Client: The target is an IS200/IS605 family transposase from Ktedonobacter: MDYQSKSHAKFLILSHLIFVCKYRKKLLIHYGNETKGIFEGIAANSDFSFETLEVDQDHIHCLVQSEPRISPLAIVRKLKQESTVQLWKKHEKDLKRYFW

The starting nanobody, numbered sequentially along its chain, is: QVKLQQSGGGLVQPGGSLRLSCAASESILDLGIVGWYRQAPGNQRELVATIAYPFSPDYADSVKGRFTISRDNAKNTVYLQMNNLEPGDTAVYYCNLLELFGTDDGEDYWGQGTQVTVSS

Modelled complex:
Amino acid sequence: MDYQSKSHAKFLILSHLIFVCKYRKKLLIHYGNETKGIFEGIAANSDFSFETLEVDQDHIHCLVQSEPRISPLAIVRKLKQESTVQLWKKHEKDLKRYFW
Amino acid sequence: QVKLQQSGGGLVQPGGSLRLSCAASESILDLGIVGWYRQAPGNQRELVATIAYPFSPDYADSVKGRFTISRDNAKNTVYLQMNNLEPGDTAVYYCNLLELFGTDDGEDYWGQGTQVTVSS
Repeated sequence: MDYQSKSHAKFLILSHLIFVCKYRKKLLIHYGNETKGIFEGIAANSDFSFETLEVDQDHIHCLVQSEPRISPLAIVRKLKQESTVQLWKKHEKDLKRYFW
Repeated sequence: QVKLQQSGGGLVQPGGSLRLSCAASESILDLGIVGWYRQAPGNQRELVATIAYPFSPDYADSVKGRFTISRDNAKNTVYLQMNNLEPGDTAVYYCNLLELFGTDDGEDYWGQGTQVTVSS
């Protein structure tokens, strides 16, 4: 049967995500607020939202709200991909000195 | 588990060319910054080239104009084309994927290394 149900079970799940800045403890000292804003912007254009979003010295702690059909893995990949691209675009020269 | 499998390399004469390959076991090469590093005996590992989709590649001064990094997303593979090789390019070459933010304690994403030897 290829019908879609008229009344799907709709509820929100909460996922606790922790992102680690393994090699670059100083990265979040310099770019923590910008990174927080980038994460907020990604969620605003996506199918999930943050209940909490906190950036400390080397971690990003999120409580993410979404429908159950949105996998936490997909959320993680989107956040990693789009935040990496946005930070690199704006700060490529500075970020390179953390790699060398 | 994600693996970066390197291939290519070998022995060439000065002025010769080689192409190194680094294949990812999953579609991950656009999640971070891909780099080629090299390490000669007795030296520290040095960065040779980087590619971070969608931006232009960047190169160490010592290889600029001779080496080209490129990516084939359909094959999950990054390449380093090395032209006009010099004895000073002799080293073990490593590919690496750097993610700015990780979510687990998994292994670093390094290739196993490929020997390049330039001698007459």

Consultant: Every structure and binding change here is computed, reflecting a model's assessment of each interface rather than a measurement.

Client: Rank D58K+L100F against the starting design: which binds more strongly?

Consultant: Neither; they look equivalent in the predictions. In CDR2, position 58 trades a salt bridge with target K96 for one with E92. In CDR3, the larger F100 keeps leucine's packing on target T84, L87 and F99 and adds L27, W88 and L95, yet the pair brings no net gain.

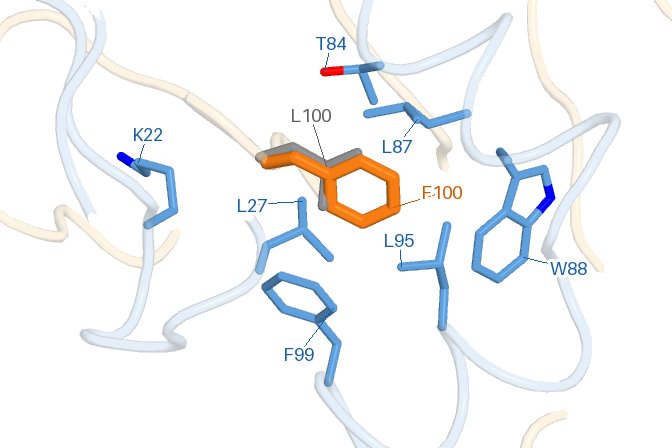
L100F beside target L27, W88 and F99, with the old side chain gray, the new one orange and target residues blue. The close-ups each come from a single predicted structure, whose polar contacts are dashed; only those that persist from model to model count as bonds in the text.

Client: Is the binder improved by G32Y+L100I+G102N?

Consultant: It appears not; predicted binding worsens. I100 reaches the same hydrophobic patch as phenylalanine, N102 keeps the backbone hydrogen bond to target V20, and Y32 in CDR1 only grazes target K80 and Q81. These contacts don't explain the decline.

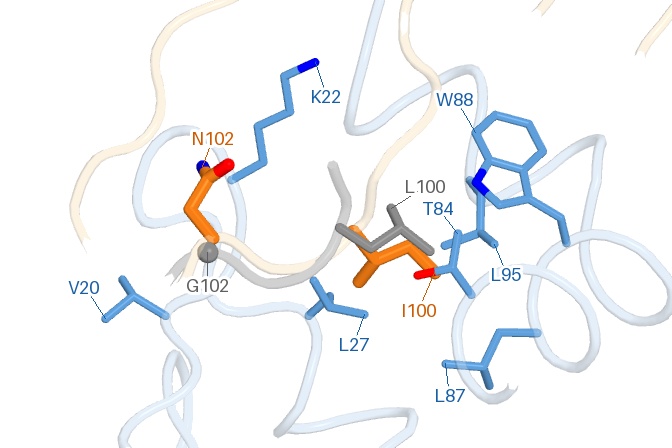
L100I+G102N with target V20, K22, L27 and W88.

Client: Is binding diminished with L31E+E99Y?

Consultant: No, it is predicted to hold steady. In CDR1, E31 gives up packing on target Q81 and forms salt bridges with R77 and K80, while Y99 in CDR3 still rests on K80 but loses its salt bridge. Moving the negative charge between loops may roughly balance out.

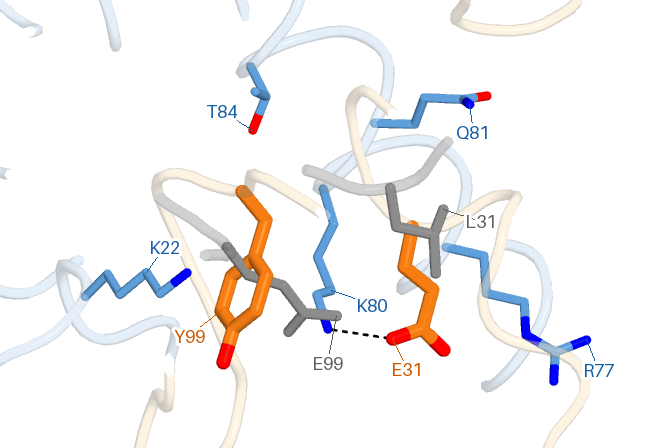
L31E+E99Y near target R77, K80 and Q81.

Client: Tag D58G+D104G as better, worse or a tie.

Consultant: A predicted tie, so the starting design remains the incumbent. G58 forfeits the salt bridge to target K96, and CDR3 position 104 has no lasting contact either way. That bridge seems dispensable, though binder E107's new contacts with target C21 and K22 could compensate.

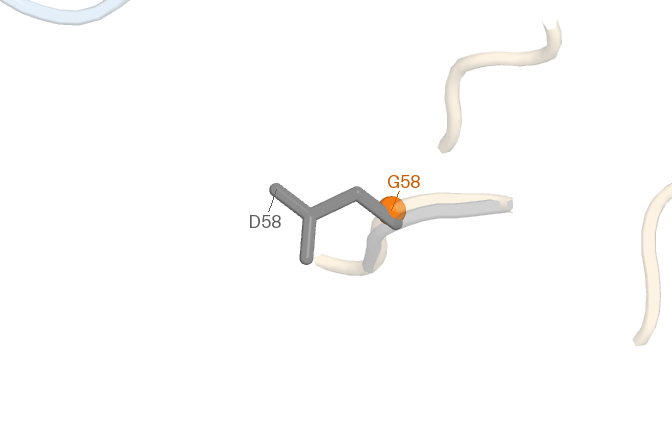
D58G, with the old binder laid onto the new pose and no target residue close enough to draw.

Client: Which binds more strongly, L100F+G102P or the incumbent?

Consultant: The candidate, by a wide predicted margin, and it becomes the incumbent. F100 spreads across target L27, T84, W88, L95 and F99. P102 retains the backbone bond to target V20 and adds packing on V20 and R24. Proline restricts a backbone that glycine leaves flexible, which may steady the loop for the aromatic ring. L100F only tied alongside D58K, so the credit stays with this pair.

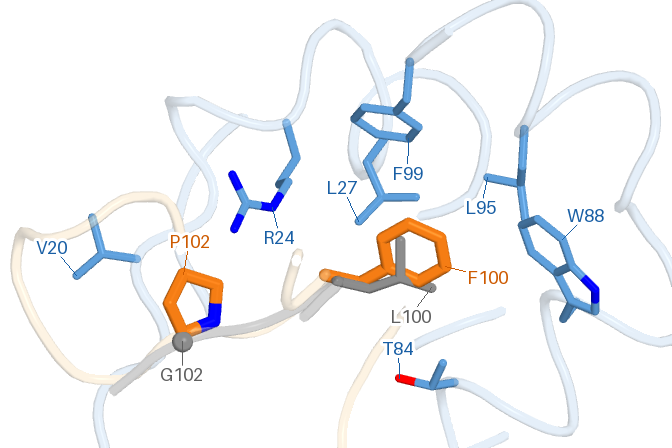
L100F+G102P against target V20, R24, L27, W88 and F99.

Client: Does F100W+E107W improve it?

Consultant: It appears not; predicted binding falls sharply, and no reliable pose emerges. Binder F100 fits among hydrophobic target side chains, whereas E107 in CDR3 merely brushes target R24. Tryptophan may be too bulky at either place.

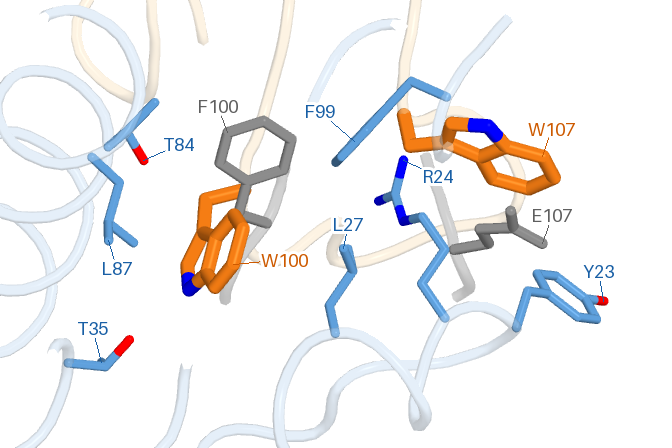
F100W+E107W with target Y23, R24, L27 and F99.

Client: Does T103Y+D108W diminish binding?

Consultant: Yes, greatly, according to the model, which cannot place this candidate with confidence. In the incumbent's CDR3, T103 lies against target F19 and D108 skims R24. Large aromatics might crowd the interface or reshape the loop.

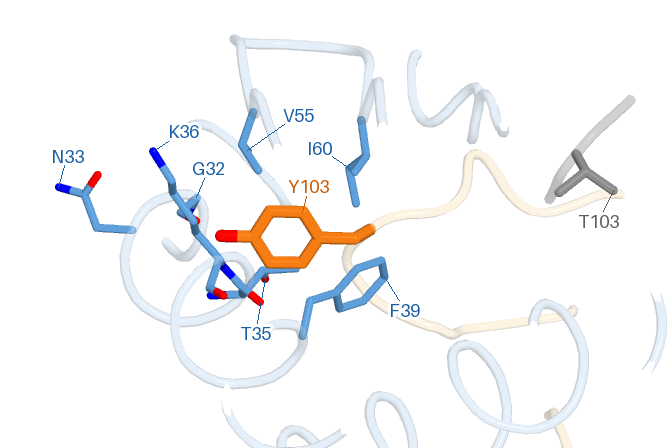
T103Y laid onto the earlier design's pose, near target T35, K36, F39 and I60.

Client: Better, worse or a tie for A52V+E107G?

Consultant: Better in the prediction, and both changes carry forward. In CDR2, V52 offers target W88 more hydrophobic surface than alanine does. G107 makes a backbone hydrogen bond to target R24, which glutamate hardly reaches, perhaps because glycine lets the loop turn closer. Binder T50 also gains packing on target W100, while binder L98 loses it.

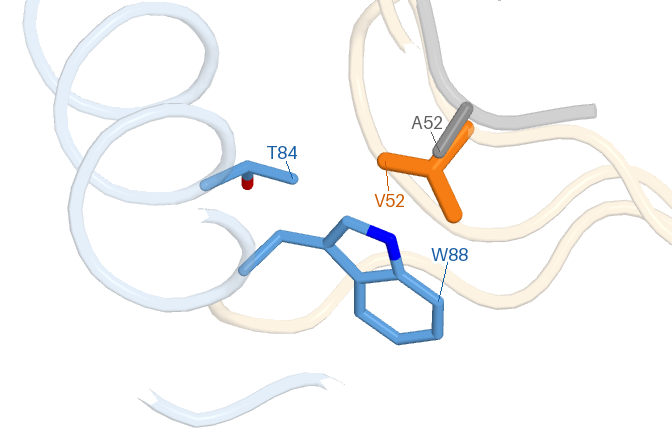
A52V beside target T84 and W88.

Client: How does D30S+V52A+F101T rank against the incumbent?

Consultant: The incumbent is predicted to bind far more strongly; the candidate has no trustworthy pose. It removes the CDR1 charge that pairs with target R77, shrinks position 52 again, and takes away the CDR3 ring lodged among target F19, C21, L27, T35 and I60. A small, polar threonine probably cannot fill that pocket, though all three changes may contribute.

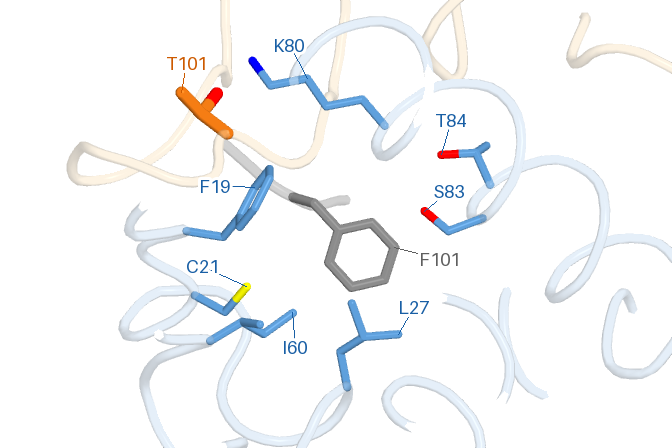
F101T laid onto the earlier design's pose, among target F19, C21, L27 and I60.

Client: Is the binder improved by P54D+S56K+D58K?

Consultant: It appears so in the predictions, and this is the new incumbent. All three lie in CDR2. D54 drops proline's contact with target V85, but binder Y53 takes it up. Position 56, previously unengaged, now bonds through its backbone to target K96, and K58 exchanges the K96 salt bridge for packing on target W100. Binder F55 also reaches target E92, suggesting the loop settles more favorably as a whole.

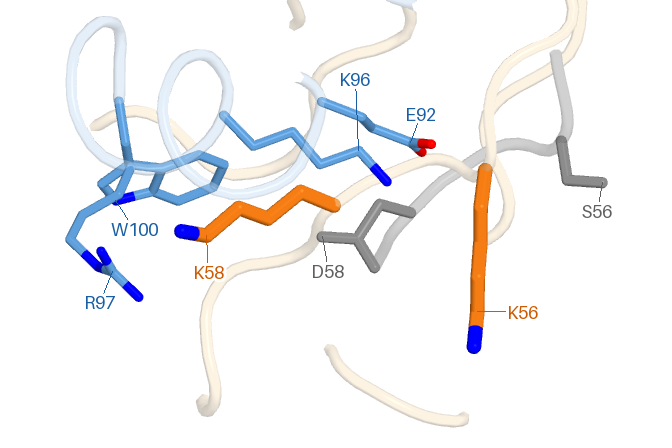
D58K+S56K near target E92, K96, R97 and W100.

Client: Is binding diminished with I33N+F100K?

Consultant: Yes, severely in the model, with no dependable pose. I33 in CDR1 and F100 in CDR3 both cover target W88 and F99. Putting an amide and a charge against that hydrophobic surface likely costs hydration without supplying good polar partners.

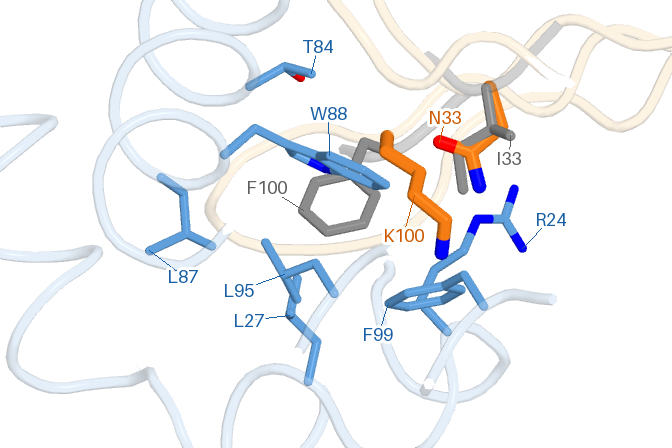
F100K+I33N laid onto the earlier design's pose, beside target L27, W88, L95 and F99.

Client: Which tag fits L31S+P102Q: better, worse or tie?

Consultant: Worse, as modelled. S31 gains a backbone bond to target T84 but no longer packs on R77, and binder D30 loses its R77 salt bridge. Q102 keeps the backbone bond to target V20, yet shifts its packing from V20 and R24 to K22. That bond survives with every residue modelled there, so proline's ring may offer something extra.

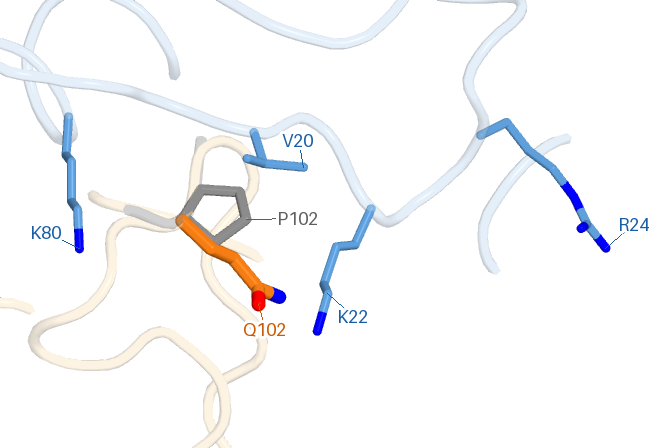
P102Q near target V20, K22 and R24.

Client: Rank I33P+E99D against the incumbent.

Consultant: The incumbent is far stronger in the prediction. D99 preserves the salt bridge to target K80 and the backbone bond to R24. P33, however, loses isoleucine's packing on target W88 and F99, only grazing T84 and W88. That exposed hydrophobic surface is the more visible suspect.

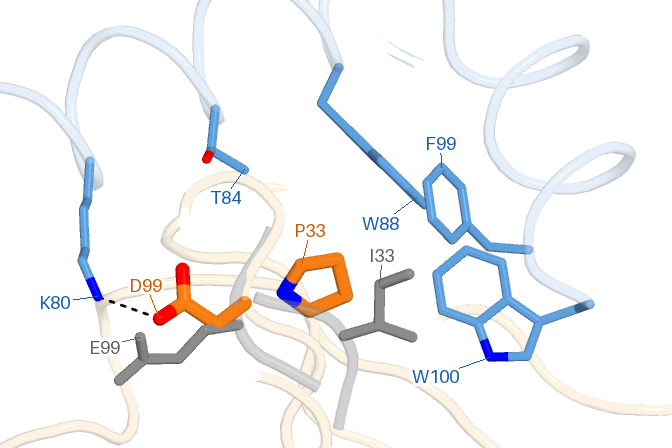
E99D+I33P with target K80, T84, W88 and F99.

Client: Does G32K+F101W improve the binder?

Consultant: It appears not; predicted binding is much weaker. K32 finds no steady partner. W101 stays in the pocket and hydrogen-bonds to target K80 and S83, but loses packing on L27 and T84, while binder L31 leaves target R77 and K80. The larger ring may fit poorly, or the lysine may be unwelcome near those positive charges.

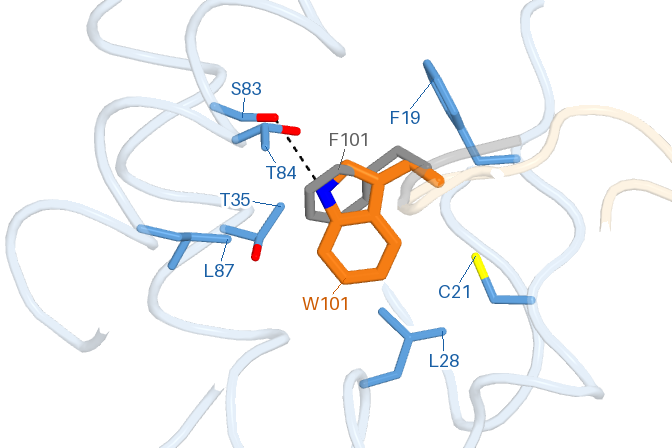
F101W among target F19, C21, L28, T35 and S83.

Client: Does K58I+F100D diminish binding?

Consultant: Yes, the predicted loss is large, and the pose is too uncertain to read. The candidate replaces the lysine lying on target W100 and puts a carboxylate where phenylalanine meets target L27, L87, W88 and L95. As with lysine at binder position 100, burying a charge is a plausible cause.

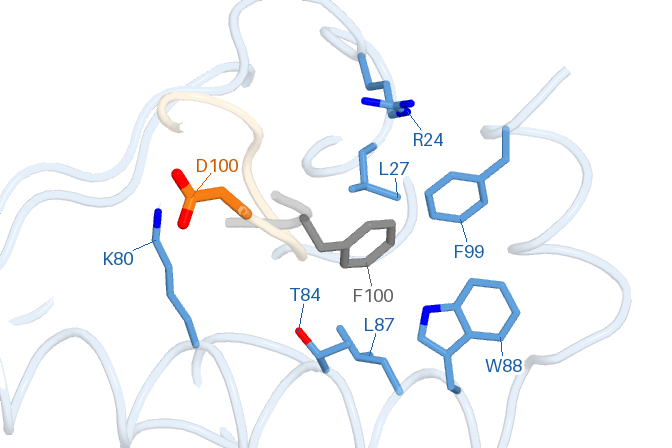
F100D laid onto the earlier design's pose, near target L27, L87, W88 and F99.

Client: Tag L31E+Y59W as better, worse or a tie.

Consultant: Much worse, by prediction. E31 forms a salt bridge with target R77 and a hydrogen bond with Q81, while binder D30 loses its own R77 bridge. In CDR2, W59 just brushes target W100, as tyrosine does. L31E featured in an earlier tie, and these contacts don't account for so large a drop.

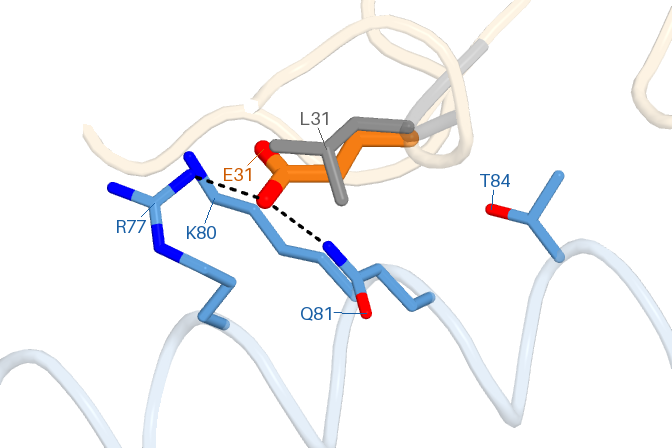
L31E beside target R77, K80, Q81 and T84.

Client: Which binds more strongly, I33P+K58D or the incumbent?

Consultant: The incumbent, in the model. P33 again loses packing on target W88 and F99, resting on W100 instead. D58 restores the salt bridge to target K96, but binder K56 loses its backbone bond there. Both candidates with P33 decline, consistent with isoleucine suiting this surface better.

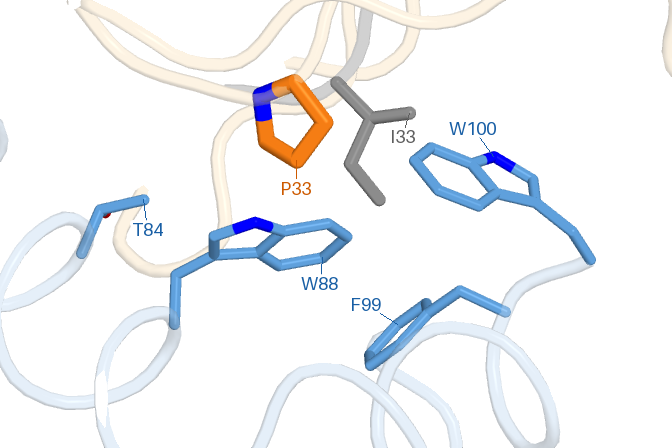
I33P near target T84, W88, F99 and W100.

Client: Which design is best overall?

Consultant: The one carrying A52V+P54D+S56K+D58K+L100F+G102P+E107G, predicted to bind far better than the start, with a confidently modelled interface: QVKLQQSGGGLVQPGGSLRLSCAASESILDLGIVGWYRQAPGNQRELVATIVYDFKPKYADSVKGRFTISRDNAKNTVYLQMNNLEPGDTAVYYCNLLEFFPTDDGGDYWGQGTQVTVSS

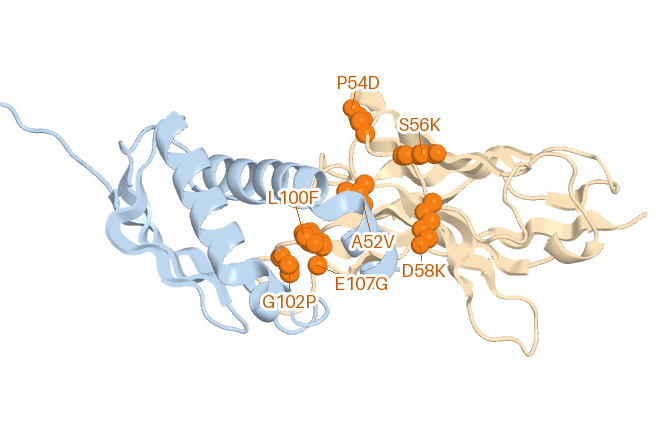
The final complex, with the target pale blue, the binder pale orange and side chains that differ from the start as orange spheres.

Client: What does this target want from a binder?

Consultant: The predictions favor a hydrophobic CDR3 core, although every change comes in company, so individual roles are inferred. Binder F100 covers target L27, L87, W88, L95 and F99, while F101 fills the pocket lined by target C21, L27, T35 and I60. Proline suits binder position 102, bonding to target V20's backbone, and glycine at 107 goes with a backbone bond to target R24.

Around that core, they favor nonpolar side chains at binder 33, 52 and 55 against target W88, with leucine at 31 and acidic residues at 30 and 99 facing target R77 and K80. In CDR2, D54, K56 and K58 do well together beside target K96 and W100.

They disfavor candidates with charge at binder 100, a small polar residue at 101, tryptophan at either, proline or asparagine at 33, or bulky aromatics at 103, 107 and 108. New salt bridges do not reliably improve predicted binding, so preserve the hydrophobic fit first.